A binder for this site on peptidyl-prolyl cis-trans isomerase-like 3 had to cover a helix, a neighbouring strand and several loops. Small side chains such as alanine offered little to grip there, while the charged and polar groups among them could be costly to bury without a partner.

Target sequence: MSVTLHTDVGDIKIEVFCERTPKTCENFLALCASNYYNGCVFHRNIKGFMVQTGDPTGTGRGGSSIWAKKFEDEYSEYLKHNVRGVVSMANNGPNTNGSQFFITYGKQPHLDMKYTVFGKVIDGLETLDELEKLPVNEKTYRPLNDVHIKDITIHANPFAQ

The starting design was an 86-residue minibinder: SEEEREEQRKAIRELRKEVKKIYKEYAGKSKNIKKFLKAVLKLLKREDMTADEALNKIIAIFRKYKGVLPVFGLVLRAFIRIFPGF

Folding the sequences together gives this model.
């Protein structure tokens, strides 16, 4: 399965790893289907590191799972922060997944076995390039002009037209 | 191909069986859960849908009902298991 994030600066197509991260993907895809992420900002954007989103409050402190509680990490030796465009769950320590996720700008091996990798960008790397270039607040890394996920399209086949 | 269409029909039949199991366990928990699952079961009587068509129609049904998000998650989990390689 895959999703397309329709953002203010272009589309990002993400393949989700349902077999190795079944609970994380169930949560993510159900939140997508519920329009939970519609209007979410990219609230934290760190050049050379990652861009973070998925908090409907826009503060970086919010977001909830489809079960209305934090849920467990799903690590795999086969799923690492090893390239640009890895999609991973944000958290606040072990087993604190909610709704927030991030996309890596490059290899970040220090995140392995600390954050659940559940997807990768399969199209729209140029949109990721545009996000990375955006000017941000020096202290908070928030883009000076808000950039939104407008809506999300869910695909049963990651390669479907 | 004819083989692909038959595989899709078989997958939709299997999904309908899984949604029936979810119905038996969860339909009694709320009126909206029951209505949601009944609508999904009715939809899945059609075996002439692609995986994308079925998913999009299930999502459209889901969006009509409040308070069914975790149960929609279970339907989605069954869908993912049945249509894995996509």
């Amino acid at each position: 399965m895959s999703v397309t994030l329709h953002t203010d600066v272009g589309d990002i197509k993400i393949e989700v790893f349902c077999e190795r991260t079944p609970k994380t993907c169930e949560n993510f895809l159900a939140l997508c289907a519920s329009n939970y992420y519609n209007g979410c900002v990219f609230h934290r954007n760190i050049k050379g590191f990652m861009v973070q989103t998925g908090d409907p409050t826009g503060t970086g402190r919010g977001g909830s799972s489809i079960w209305a509680k934090k849920f467990e990490d799903e690590y795999s030796e086969y799923l690492k922060h090893n390239v640009r465009g890895v999609v991973s769950m944000a958290n606040n320590g072990p087993n604190t997944n909610g709704s927030q996720f991030f996309i890596t700008y490059g290899k970040q091996p220090h995140l392995d076995m600390k954050y659940t990798v559940f997807g990768k960008v399969i199209d729209g790397l140029e949109t990721l390039d545009e996000l990375e270039k955006l000017p941000v607040n020096e202290k908070t890394y928030r883009p000076l002009n808000d950039v939104h996920i407008k809506d999300i399209t869910i695909h049963a086949n990651p390669f479907a037209q | 191909s004819e083989e692909e269409r038959e595989e899709q029909r078989k997958a939709i039949r299997e999904l309908r069986k899984e949604v029936k199991k979810i119905y038996k366990e969860y339909a009694g928990k709320s009126k909206n859960i029951k209505k949601f699952l009944k609508a999904v079961l009715k939809l899945l009587k059609r075996e002439d849908m692609t995986a994308d068509e079925a998913l999009n129609k299930i999502i459209a049904i889901f969006r009509k009902y409040k308070g069914v998000l975790p149960v929609f998650g279970l339907v989605l989990r069954a869908f993912i298991r049945i249509f894995p390689g996509f």

The binder's third and fourth helices lay across the target's helix around Ala30 and Ala33, reaching Ile154 on the strand and Ala156 just beyond. Each trial made one substitution in the reference, meaning the best design up to that point. All structures and binding outcomes here were computational estimates, and none was measured.

## Trial 1: Arg77

With phenylalanine in place of Arg77, predicted binding deteriorated. The arginine, on the fourth helix, had lain against the target's Glu26 and formed a salt bridge with it. The ring still touched Glu26 and reached Pro22, but that packing apparently could not repay the lost charge pairing.

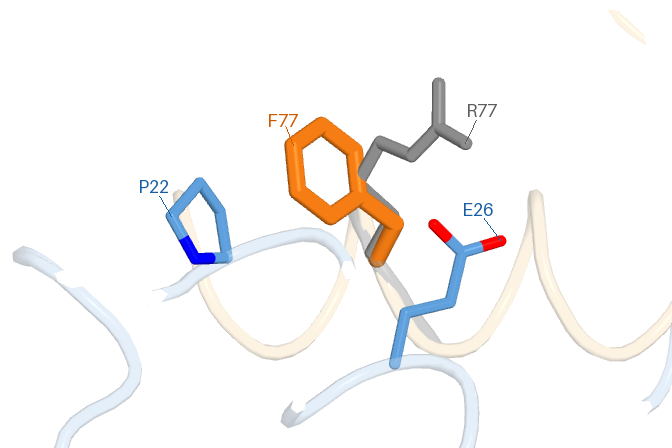
Phenylalanine (orange) in place of Arg77 (gray), with the target's Pro22 and Glu26 (blue). In every panel, a dashed line is a polar contact in that particular model; the description keeps to bonds found in a majority of the models.

## Trial 2: Phe62

Isoleucine in place of Phe62 was predicted to bind worse than the reference. From the third helix, the ring had covered the target's Ala33 and Ser34, whereas isoleucine only grazed Ala33. The binder's Leu69 traded Ala30 for Ser34, and its Arg77 stopped packing against Glu26, suggesting that the smaller residue unsettled the wider interface.

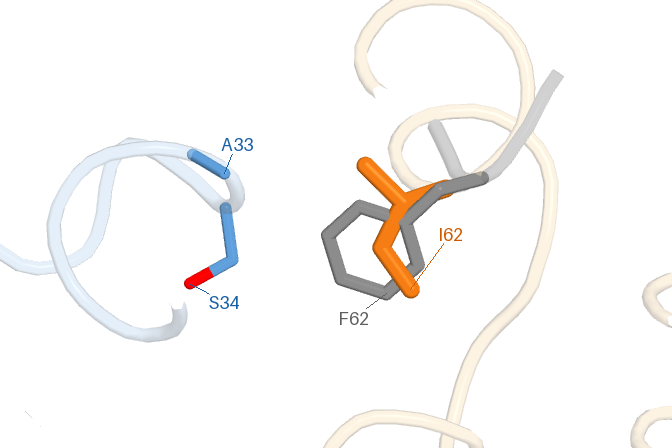
Isoleucine in place of Phe62, near the target's Ala33 and Ser34.

## Trial 3: Leu69

Modelled binding fell with serine in place of Leu69. This fourth-helix leucine had spanned the target's Ala30 and Ile66, and serine kept only Ile66. The binder's Leu76 also lost Ala30, and Arg77 its packing on Glu26. A short polar side chain probably left too little hydrophobic bulk to seat the helix.

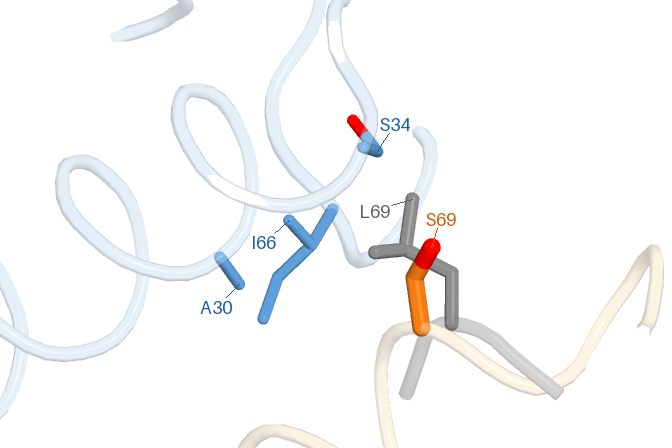
Serine in place of Leu69, with the target's Ala30, Ser34 and Ile66.

## Trial 4: Ile80

Leucine in place of Ile80 appeared to compromise predicted binding. Like isoleucine, this fourth-helix replacement rested on the target's Met1 and Cys18, and it added Leu29. The contacts did not explain the decline, though the different branching may have fitted less comfortably.

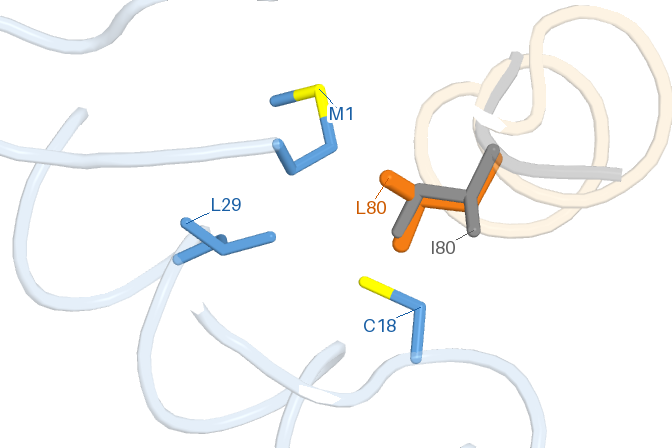
Leucine in place of Ile80, among the target's Met1, Cys18 and Leu29.

## Trial 5: Pro84

With arginine in place of Pro84, expected affinity rose sharply. The proline, in the binder's C-terminal loop, had made no lasting contact, and arginine merely brushed the target's Glu19. So faint a touch hardly accounted for the gain, which may instead have come from freeing the backbone of proline's constraint. This variant became the reference.

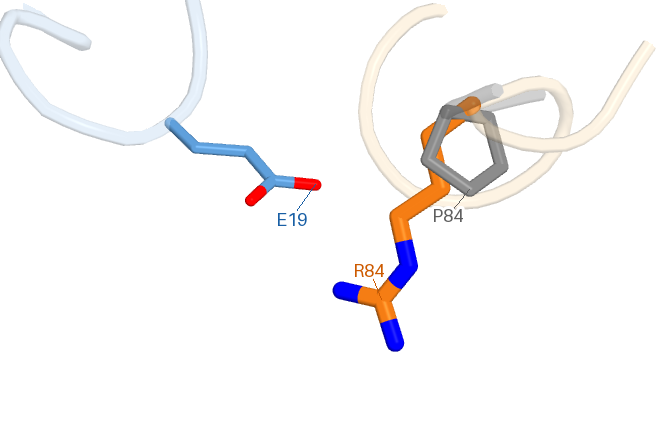
Arginine in place of Pro84, near the target's Glu19.

## Trial 6: Arg63

For tyrosine in place of Arg63, computed binding deteriorated badly. The third-helix arginine had hydrogen-bonded to the target's Asn35 and the backbone of Ala33, and tyrosine kept only the backbone bond. The binder's Ile59 lost Ile154 and its Phe62 lost Ala33, although Ile80 picked up Leu29. The rigid ring seemed both to miss a polar partner and to disturb nearby packing.

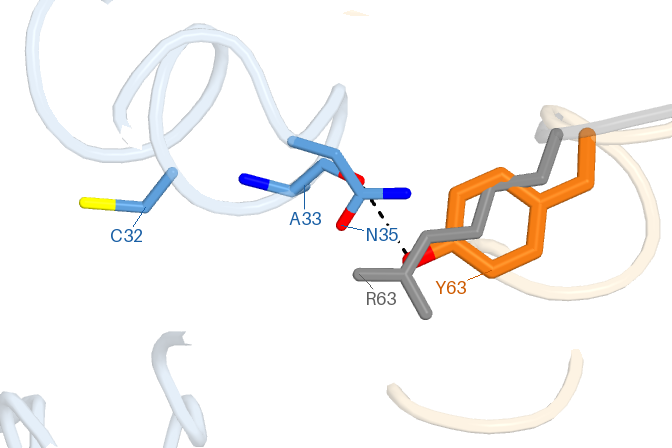
Tyrosine in place of Arg63, with the target's Cys32, Ala33 and Asn35.

## Trial 7: Asn56

Against the reference, glutamine in place of Asn56 was predicted to bind better. Asparagine, on the third helix, had scarcely reached the target's Ile154, but glutamine hydrogen-bonded to that residue's backbone. One extra methylene presumably brought the amide within range of the strand. The substitution joined Arg84 in the reference.

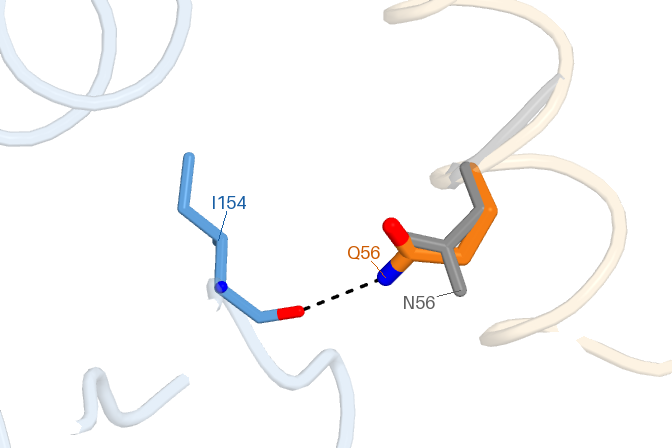
Glutamine in place of Asn56, beside the target's Ile154.

## Trial 8: Phe62

Predicted binding was reduced with aspartate in place of Phe62. The carboxylate made a hydrogen bond to the target's Ser34, but the ring's packing over Ala33 and Ser34 was gone. That bond was probably poor compensation for placing a charge beside a largely nonpolar patch.

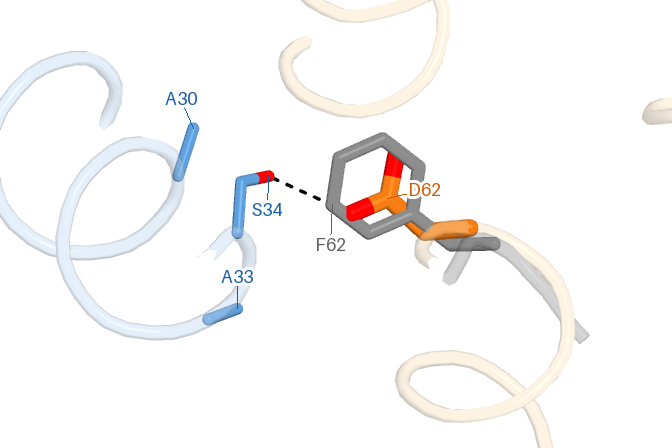
Aspartate in place of Phe62, with the target's Ala30, Ala33 and Ser34.

## Trial 9: Leu76

Tyrosine in place of Leu76 appeared to compromise modelled binding severely. Leucine, on the fourth helix, had sat against the target's Leu29 and Ala30. The variant could not be placed reliably on the target, so its contacts were unknown, but a large ring plausibly overfilled this central position.

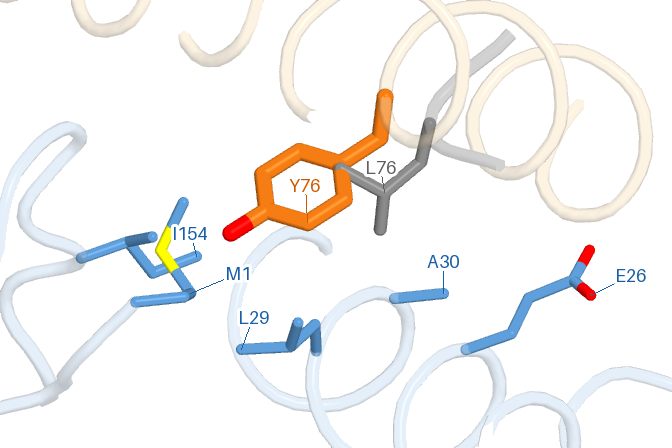
Tyrosine in place of Leu76, with the target's Met1, Glu26, Leu29, Ala30 and Ile154.

## Trial 10: Arg63

With isoleucine in place of Arg63, affinity was expected to decrease. Arginine's hydrogen bonds to the target's Ala33 and Asn35 gave way to a glancing contact with Ala33. Tyrosine had also lost Asn35, which suggested that this position needed a long, flexible hydrogen-bond donor.

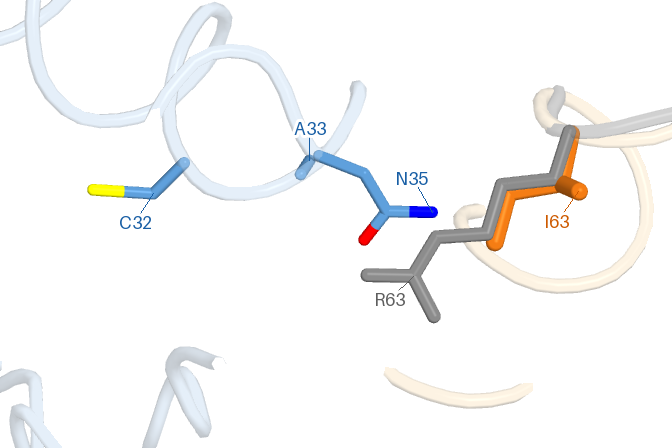
Isoleucine in place of Arg63, with the target's Cys32, Ala33 and Asn35.

## Trial 11: Asp52

For asparagine in place of Asp52, predicted binding stayed about the same. Both side chains hydrogen-bonded from the third helix to the backbone of the target's Ala156, so the negative charge seemed dispensable. The reference kept aspartate.

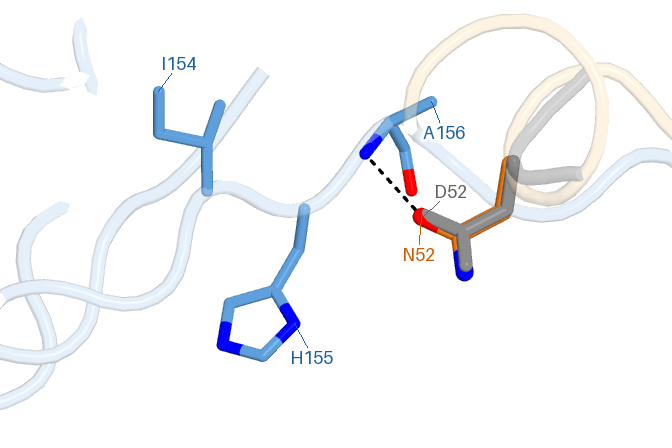
Asparagine in place of Asp52, beside the target's Ile154, His155 and Ala156.

## Trial 12: Gln8

Arginine in place of Gln8 was predicted to bind about as well as the reference. Neither residue made steady contact from the first helix, so the added charge presumably had nothing on the target to act on. Glutamine stayed.

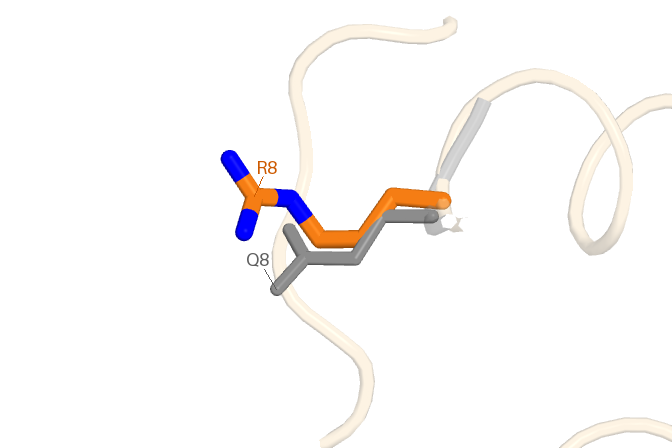
Arginine in place of Gln8, with no target residue close enough to show.

## Trial 13: Phe86

Computed binding was essentially unchanged with glutamine in place of Phe86. The terminal ring had only skimmed the target's Ala156 and Asn157, and glutamine made no persistent contact. Those light touches apparently contributed little, and the substitution was not carried forward.

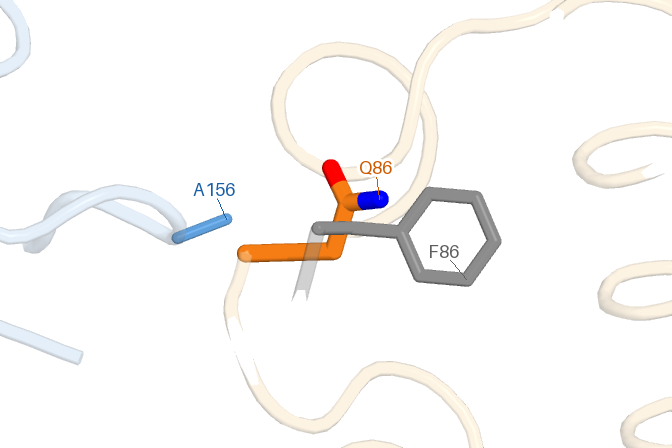
Glutamine in place of Phe86, near the target's Ala156.

## Trial 14: Phe62

Tyrosine in place of Phe62 appeared to weaken predicted binding. It preserved the packing on the target's Ala33 and Ser34 and added a hydrogen bond to Ser34, but the binder's Leu69 lost Ala30. Accommodating the hydroxyl may have cost more than the bond returned.

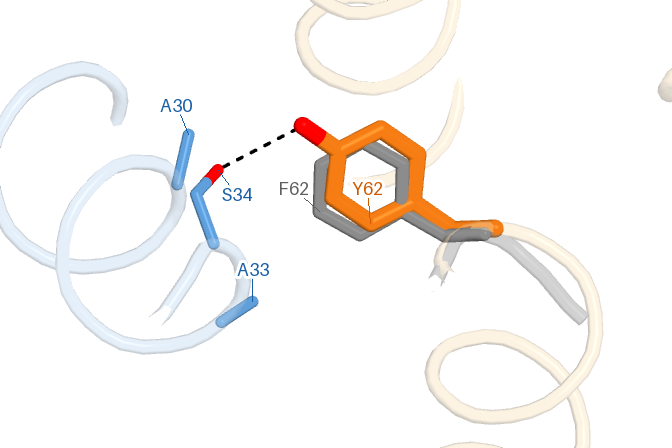
Tyrosine in place of Phe62, with the target's Ala30, Ala33 and Ser34.

## Trial 15: Phe62

With tryptophan in place of Phe62, expected affinity dropped steeply. The indole still covered the target's Ala33 and Ser34, and the binder's Ile80 gained contact with Met1, so the contacts offered no explanation. With smaller, charged and larger replacements all faring worse, a close match to phenylalanine's shape seemed the likeliest requirement.

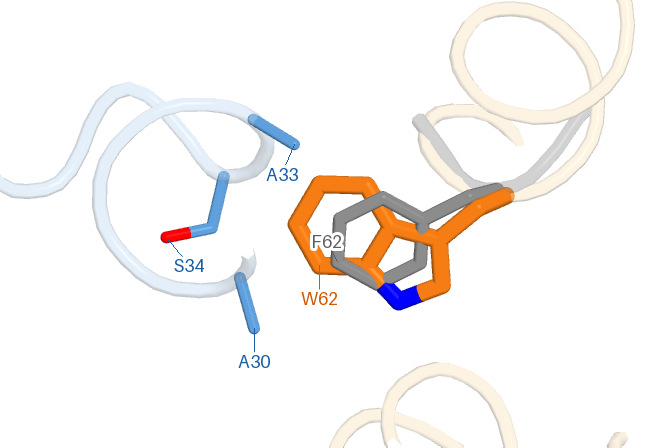
Tryptophan in place of Phe62, with the target's Ala30, Ala33 and Ser34.

## Trial 16: Leu76

For phenylalanine in place of Leu76, modelled binding deteriorated greatly. The ring kept leucine's contact with the target's Leu29 but left Ala30 for Met1 and Ile154. Since tyrosine had also fared badly, aromatic bulk, with or without a hydroxyl, was probably the trouble.

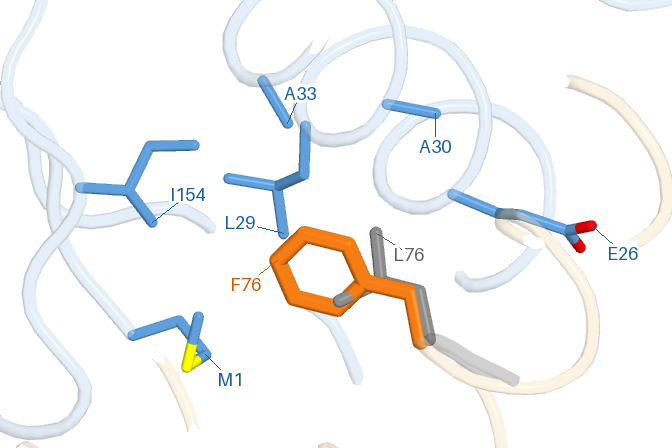
Phenylalanine in place of Leu76, with the target's Met1, Leu29, Ala30 and Ile154 among the surrounding residues.

## Trial 17: Arg84

Glutamate in place of Arg84 was predicted to bind about as well as the reference. In the current reference, arginine lay against the target's Glu19 and formed a salt bridge. Glutamate kept the packing while bringing like charges together. Tolerance of this reversal suggested that the earlier gain owed more to removing proline, or to a longer side chain, than to charge. Arginine was retained.

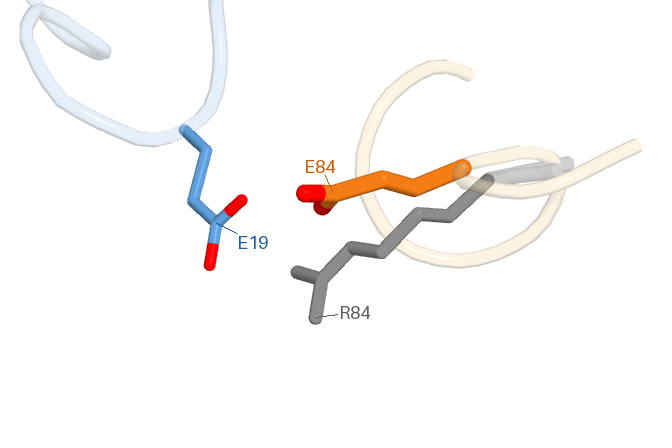
Glutamate in place of Arg84, beside the target's Glu19.

## What the target wanted

The best design carried arginine in place of Pro84 and glutamine in place of Asn56. It was predicted to bind far better than the start, with a confidently modelled interface.

Final sequence: SEEEREEQRKAIRELRKEVKKIYKEYAGKSKNIKKFLKAVLKLLKREDMTADEALQKIIAIFRKYKGVLPVFGLVLRAFIRIFRGF

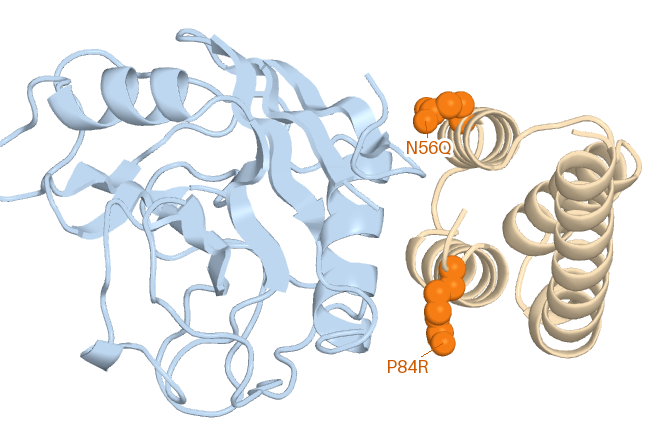
The final complex, with the target pale blue, the binder pale orange and the side chains that differ from the start as orange spheres.

The predictions favored a closely fitted hydrophobic core: the binder's Phe62 over the target's Ala33 and Ser34, Leu69 between Ala30 and Ile66, Leu76 against Leu29 and Ala30, and Ile80 by Cys18. The binder's Leu55, Ile59, Phe72 and Phe79 completed this surface but were never varied.

Around that core, they favored polar side chains long enough to reach their partners: Gln56 for the target's Ile154 backbone, Arg63 for Asn35 and the Ala33 backbone, and Arg77 for Glu26. Aspartate or asparagine served at binder position 52, either charge did at 84, and positions 8 and 86 tolerated the changes tried.

They argued against proline at 84, aromatic rings at 76, serine at 69, leucine at 80, any of the tested departures from Phe62, and trading the arginines at 63 and 77 for hydrophobic or aromatic residues. An added contact was no guarantee of better predicted binding, and the one new hydrogen bond that accompanied a gain left the existing packing in place.